Side-chain replacements in a minibinder against serine acetyltransferase

Target, serine acetyltransferase from Rhodobacterales (possibly a single domain of the protein): MSVRPKLLRAPLTVLYRIGTKLTEWFCGIMLPYTVIVGRRVRLEHFGGMILIASAIGDEVTIRQNTTFGIVRVGGEIEWPVIGDGADIGAGAVIIGDVKVGKGARIGANAVVLKDVPANASAVGVPARNIVKA

Starting minibinder, 88 residues: SIYKKFREAFDYVLRLLGFSDEEADIFWERLSNHIQFIPTKDMPVIDIDLSSEEARVFKKLIDVLQDENNKERFKKAREEVKRVWLGN

Structure prediction before any mutation:
Amino acid sequence: MSVRPKLLRAPLTVLYRIGTKLTEWFCGIMLPYTVIVGRRVRLEHFGGMILIASAIGDEVTIRQNTTFGIVRVGGEIEWPVIGDGADIGAGAVIIGDVKVGKGARIGANAVVLKDVPANASAVGVPARNIVKA
Amino acid sequence: SIYKKFREAFDYVLRLLGFSDEEADIFWERLSNHIQFIPTKDMPVIDIDLSSEEARVFKKLIDVLQDENNKERFKKAREEVKRVWLGN
Repeated sequence: MSVRPKLLRAPLTVLYRIGTKLTEWFCGIMLPYTVIVGRRVRLEHFGGMILIASAIGDEVTIRQNTTFGIVRVGGEIEWPVIGDGADIGAGAVIIGDVKVGKGARIGANAVVLKDVPANASAVGVPARNIVKA
Repeated sequence: SIYKKFREAFDYVLRLLGFSDEEADIFWERLSNHIQFIPTKDMPVIDIDLSSEEARVFKKLIDVLQDENNKERFKKAREEVKRVWLGN
């Protein structure tokens, strides 16, 4: 997945946009075409998902009513990055230039405003990181 | 809703720093001027203007909360909140 010539991607981009709009209308999922999405991403219990991120890694699990939000600074948009294997609980909100580390677990209804280390849990409103050992 | 969750996080932070509910309302008014919650069903977007000192102070407060036992950092955070959100 590391090489993507522009000429080969143009028709795929158009098809992706059409599919994204249909998904938004029928499944309640908003996923902009600019989001780089890894393999085997699992979307559990579709509905109420706003997945505005720069990248979503491989083997990420995302549950219902989750929101990834942007931060705008002087016209520059900063998006969340969701690392491989992250587990995003229902109702979670992740805002800004937050890097959710590999294998991190985001608790249900957590409001994540700061980076989450790899394999850590982030819980609460606002979320705080729980790192074992 | 996203607005409600964000307000809960804000209220928690200020309560932890020892501010009253009335003070939190004043601070929210200042902070919320730099946050847009776009309420369209098609594309709800949270737009936070981190160019503002108010929003940047709030982000720094989240960092301070990662070590809630550091009383010196809490004291500094409380004074910075008072300077930025009340003192101007």

The site is a surface of strands and connecting loops. Much of it is nonpolar, including target I70, V71, V73, I95, L113, V125 and P126, with polar groups supplied by residues such as R72, N109 and K114. In the starting design, binder helix 1 reaches from target T67 to P126, strand 2 runs beside target I70 to V73, and helix 3 lies against target L113, K114 and P126.

All structures and effects on binding are computed, not measured, and may be mistaken. Each round makes one or more replacements in the incumbent, the best design so far, and compares the variant with it.

Round 1. Q66L makes the design less likely to bind, by the model. Binder Q66, in helix 3, rests against target K114, whereas the leucine variant cannot be placed reliably on the target. A polar side chain may suit the surroundings of this lysine better than a hydrocarbon, although there are no new contacts with which to check that idea.

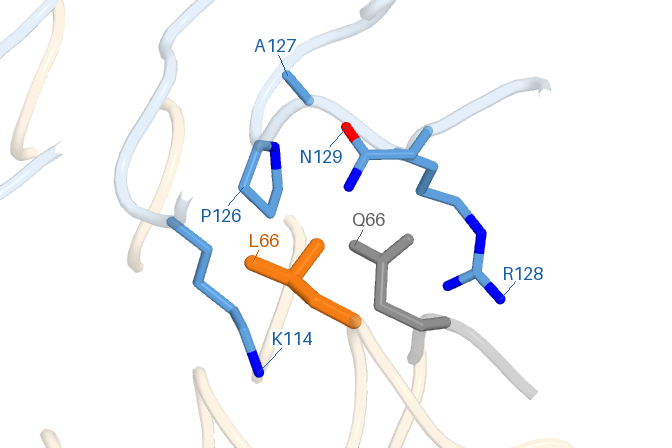
Q66L near target K114, P126 and R128, with the old side chain in gray, the new one in orange and target residues in blue. Each close-up shows one of several predicted models, with close polar atoms joined by dashes; the description keeps to bonds found in a majority of the models.

Round 2. With E8Y, the model finds binding less likely. The helix 1 glutamate only grazes target V125, and with tyrosine in its place no dependable complex emerges. So marginal a contact does not explain the loss, though a bulky ring may be hard to accommodate here.

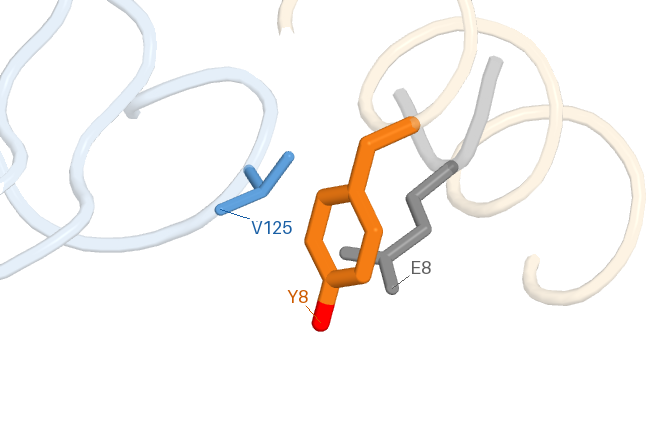
E8Y beside target V125.

Round 3. The F6Y variant is far less likely to bind, by the model. Binder F6 projects from helix 1 onto target I95, and adding a hydroxyl to its ring leaves the binding geometry uncertain. A plausible reason is that this nonpolar spot offers the hydroxyl neither room nor a hydrogen-bond partner. The starting design remains the incumbent.

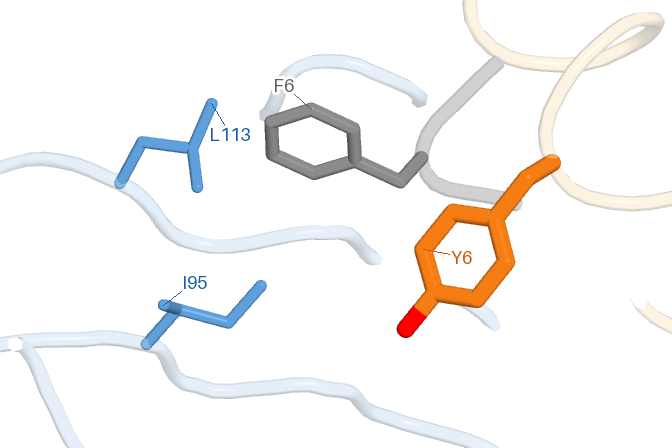
F6Y with target I95 and L113.

Round 4. S52K makes binding more likely, according to the model. Binder S52, in helix 3, has no consistent contact with the target, but the longer lysine reaches target V73, presumably through the hydrocarbon part of its side chain. Nearby, binder D47 gains contact with target I70 and binder D49 with target R72, while binder L50 forms a backbone hydrogen bond with target G74. The closer fit along strand 2 seems to outweigh the loss of contact between binder Q66 and target K114. S52K is carried forward.

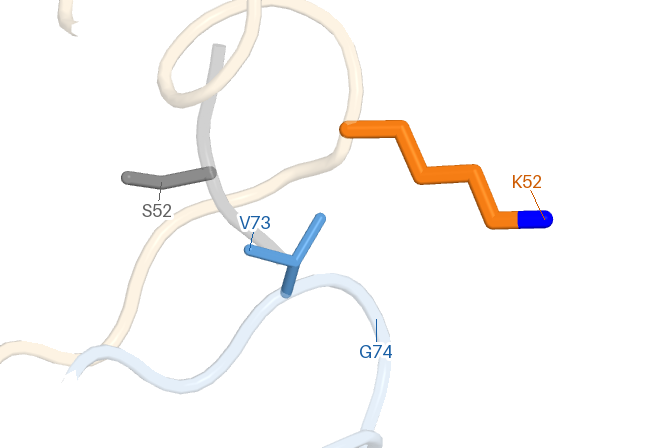
S52K with target V73 and G74.

Round 5. L65E leaves the design far less likely to bind in the model. Binder L65, in helix 3, lies against target K114 and P126 and has a backbone hydrogen bond to K114. Glutamate instead forms a salt bridge with target R128, the binder shifts, and binder E68 loses its own salt bridge to that arginine. The replacement appears merely to exchange one ion pair for another while giving up the leucine's nonpolar packing.

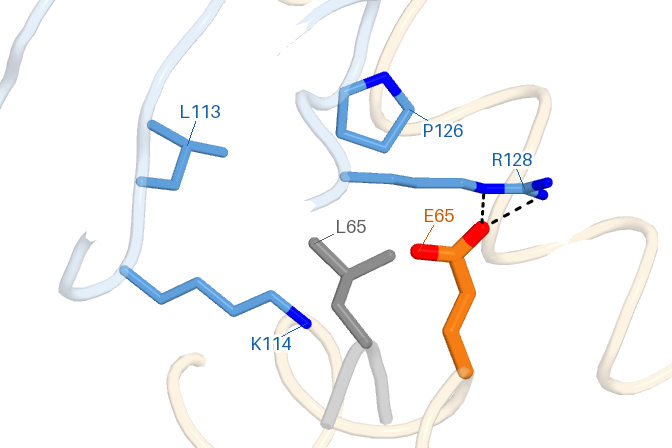
L65E among target L113, K114, P126 and R128.

Round 6. T40G/D47E/Q66K yields a design that is more likely to bind, by the model. Binder loop position 40 has no lasting target contact before or after. In strand 2, E47 keeps the aspartate's contacts with target I70 and R72, salt bridge included, and K66 only brushes target K114, as the glutamine does in the incumbent. The differences lie elsewhere: binder P44 gains contact with target T67 and a backbone hydrogen bond with target F68, and binder K5 settles against target N109. Binder L50 loses its bond to target G74, and binder L65 its packing against target K114. No single replacement can be credited, and all three join S52K in the incumbent.

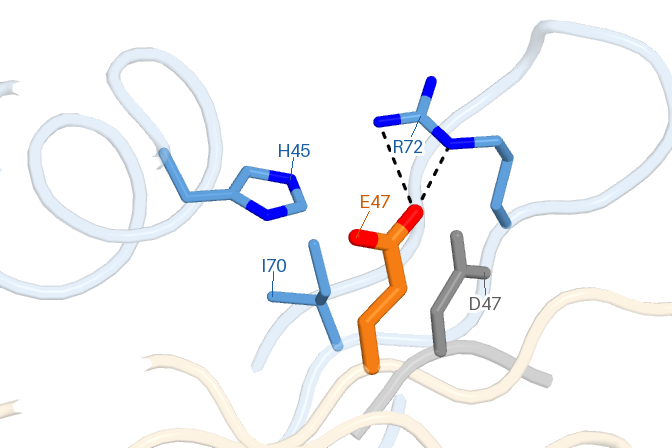
D47E with target H45, I70 and R72.

Round 7. The model rates Y12D as less likely to bind. Both side chains touch target P126 from helix 1, but with aspartate the binder moves. New contacts form at target K114, V125 and R128, while binder M43 and P44 lose their hold on target F68 and binder K5 no longer lies against target N109. The broad aromatic ring, a good partner for proline, may help set the binder's orientation.

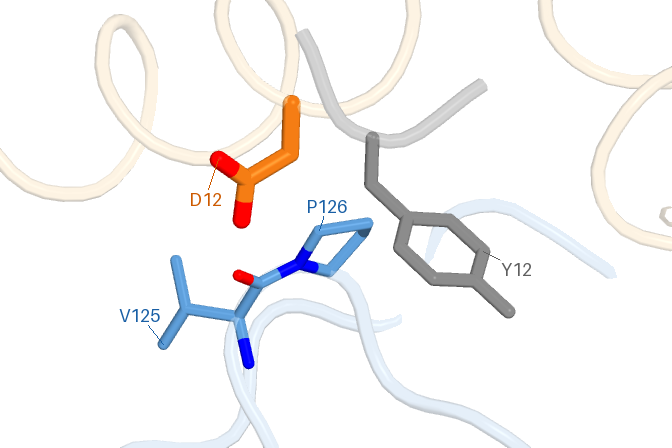
Y12D beside target V125 and P126.

Round 8. With L65D, the design is far less likely to bind, by the model. The leucine's contacts with target L113 and P126 and its backbone hydrogen bond give way to a salt bridge with target K114. The binder shifts, regaining the bond to target G74 but losing the contacts of its M43 and P44 with target T67 and F68. Both acidic replacements at position 65 find a positive partner and still fare badly, which suggests that nonpolar packing is what matters here.

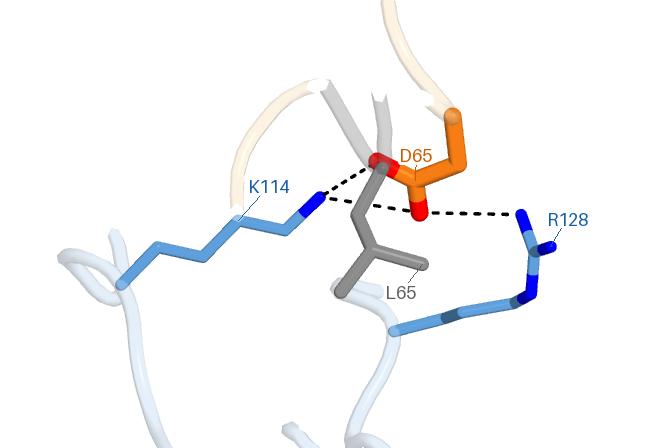
L65D with target K114 and R128.

Round 9. P44V lowers the modelled likelihood of binding. Valine keeps the loop proline's contact with target T67 and its backbone bond with target F68. It adds a backbone bond with target T66, and binder I46 meets target G69 as the binder repositions. These gains do not explain the result; one possibility is that proline's rigid ring helps shape the loop leading into strand 2.

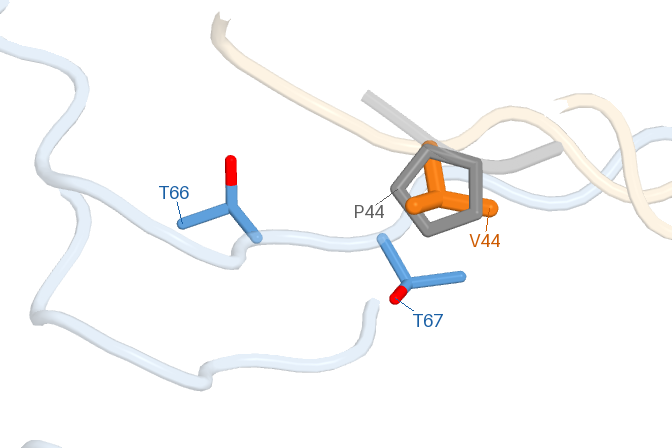
P44V next to target T66 and T67.

Round 10. K5D/E8H/A9L is far less likely to bind, the model predicts. In the incumbent's helix 1, K5 hydrogen-bonds to target N109 and the backbone of target G91, E8 touches target V125, and A9 fits against target V111 and P126. The variant has no trustworthy placement. Aspartate lacks lysine's reach and donor group, and leucine may crowd the space that alanine fills, but the effects of the three replacements cannot be separated.

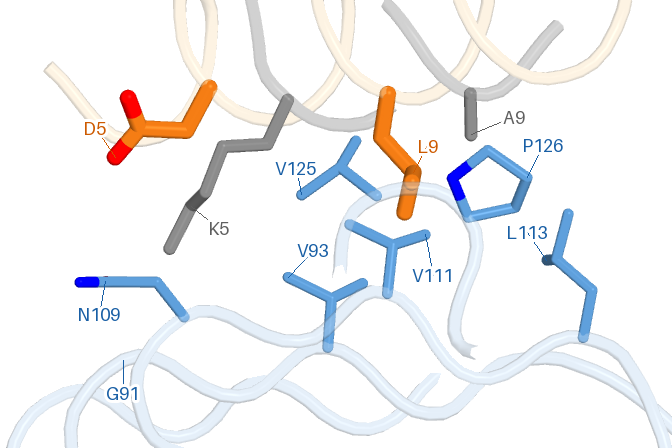
A9L and K5D with target G91, N109, V111 and P126.

Round 11. I48Y makes binding far less likely in the model. Binder I48 pairs strand 2 with the target through backbone hydrogen bonds to target I70 and R72, and with tyrosine the model settles on no clear arrangement. Tyrosine has the same backbone groups, so the likely difficulty is a side chain too large to let the strands come together.

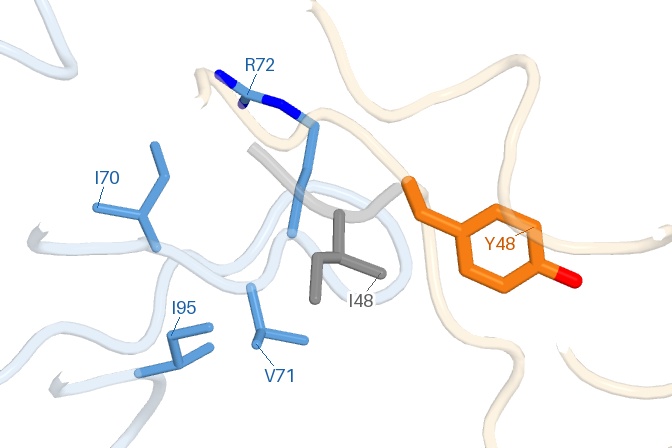
I48Y with target I70, V71, R72 and I95.

Round 12. The I2V/A9M/M43A variant is far less likely to bind, by the model. In the incumbent, binder I2 contacts target T67 and V93, binder A9 contacts target V111 and P126, and binder loop residue M43 contacts target I62 and F68. No reliable complex is obtained for the variant. As in round 10, a larger residue at position 9 accompanies a large loss, but trimming the nonpolar side chains at positions 2 and 43 could equally be responsible.

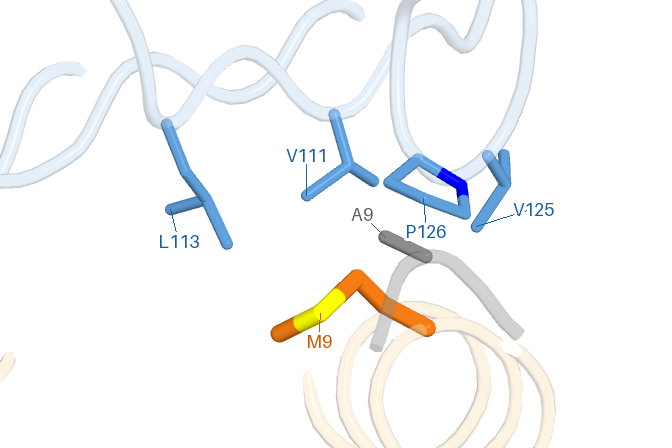
A9M among target V111, L113, V125 and P126.

Round 13. E47R leaves the design about as likely to bind as the incumbent, by the model. Arginine still lies against target I70 and R72, but puts a positive charge near R72 where there was a salt bridge. Binder D49 now forms a salt bridge with that target arginine, which may compensate. The charge at position 47 thus seems negotiable when another acid is close by. The incumbent keeps E47.

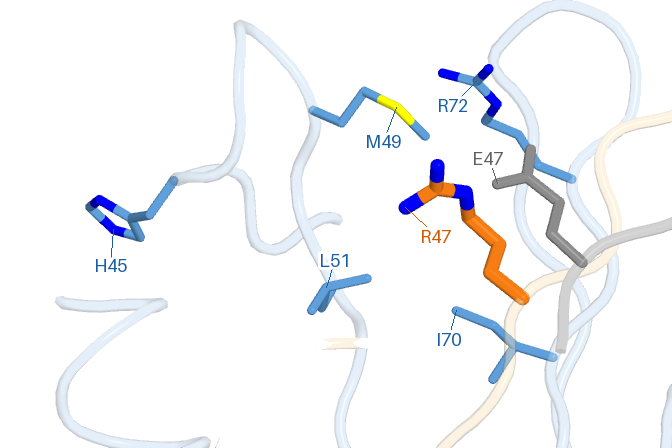
E47R with target M49, I70 and R72.

Round 14. With F6M, the design is more likely to bind, by the model. Methionine keeps the contact with target I95, and the binder adjusts so that its A9 meets target V125 and its I46 meets target G69. Taken with round 3, this suggests that the spot suits a nonpolar side chain, and that a flexible one lets the neighboring surfaces fit better than a rigid ring does. F6M is carried forward.

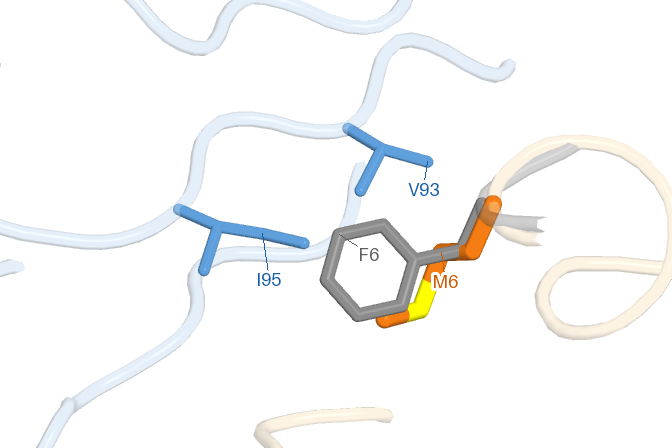
F6M beside target V93 and I95.

Round 15. L50W is far less likely to bind, according to the model. Binder L50, in strand 2, sits against target V71 and shares a backbone hydrogen bond with target R72. The position of the tryptophan variant on the target is unresolved, perhaps because its large ring system cannot fit without disturbing the strand pairing.

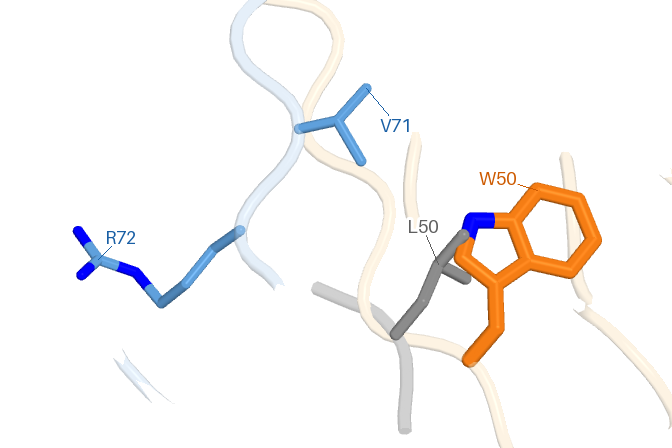
L50W with target V71 and R72.

Round 16. L50V also makes the design far less likely to bind in the model. The leucine's contacts with target V71 and R72 are replaced by no well-defined interface. Valine is shorter and branches closer to the backbone, so it may fail to fill the same space. With both a larger and a smaller nonpolar residue disfavored, shape appears to matter at this position as well as hydrophobicity.

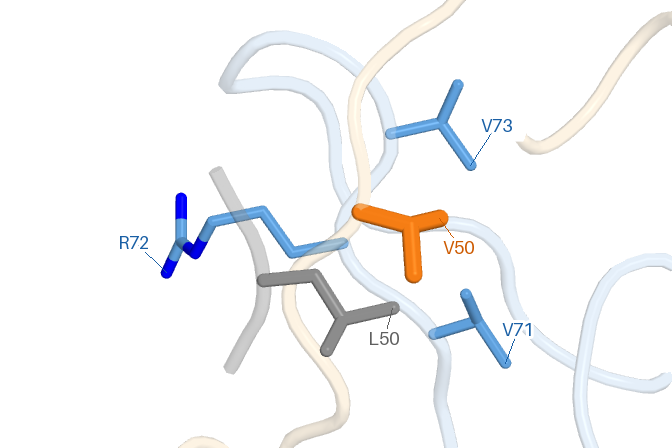
L50V with target V71, R72 and V73.

Round 17. The model finds I2A far less likely to bind. Binder I2 spans target T67 and V93, whereas alanine reaches only T67. The binder shifts, separating its Y12 from target R128 and its P44 from target T67, and breaking the backbone bond between its I46 and target F68. The isoleucine probably anchors the start of helix 1 and thereby helps align distant parts of the interface.

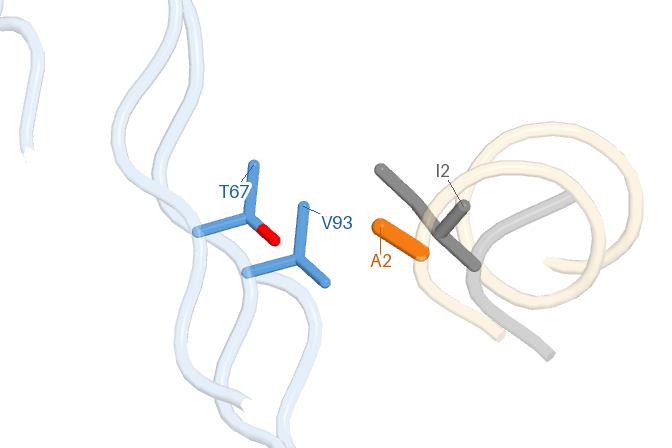
I2A with target T67 and V93.

Round 18. E8Q leaves the modelled likelihood of binding essentially unchanged. Glutamine touches target V125 just as glutamate does, so the negative charge seems dispensable. This fits the idea that the loss with tyrosine in round 2 comes from size or shape. The incumbent retains E8.

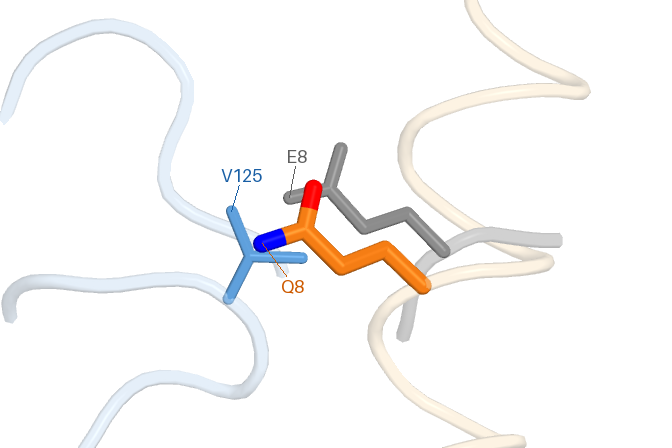
E8Q beside target V125.

The best design overall is the incumbent from round 14, which carries F6M/T40G/D47E/S52K/Q66K. By the model, it is far more likely to bind than the starting design, and its interface is predicted with confidence.

Final sequence: SIYKKMREAFDYVLRLLGFSDEEADIFWERLSNHIQFIPGKDMPVIEIDLSKEEARVFKKLIDVLKDENNKERFKKAREEVKRVWLGN

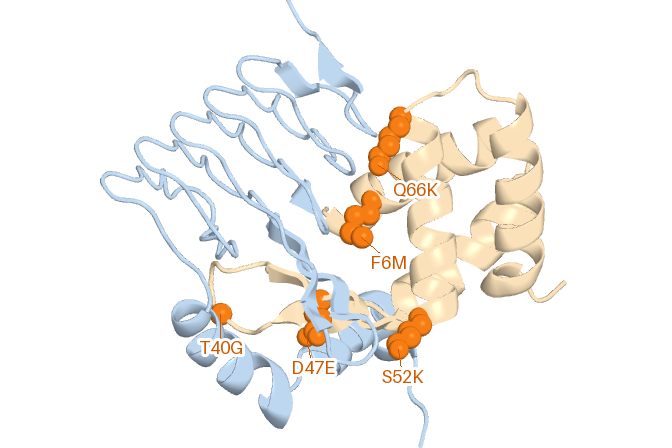
The whole final complex, with the target in pale blue, the binder in pale orange and the side chains that differ from the start as orange spheres.

The predictions favor a binder that pairs a strand with the target backbone and covers the adjacent nonpolar surface with closely fitting side chains. Binder I46, I48 and L50 supply the pairing with target F68, I70 and R72. Among the residues tried, isoleucine is preferred at 48, leucine at 50 and proline at 44 in the preceding loop. Binder position 47 accepts a long side chain of either charge beside target R72, at least with D49 nearby, and position 52 benefits from a lysine that reaches target V73.

On the binder's helices, the predictions favor isoleucine at 2 against target T67 and V93, flexible nonpolar methionine at 6 against target I95, tyrosine at 12 against target P126, and leucine at 65 against target L113 and P126. The hydrogen-bonding K5 and small A9 of the binder are worth keeping, although the evidence comes only from combined replacements, and position 8 takes glutamate or glutamine. The predictions disfavor tyrosine at 6, 8 or 48, either tryptophan or valine at 50, alanine at 2, and acidic residues at 12 or 65, even where, as at 65, the acid gains a salt bridge.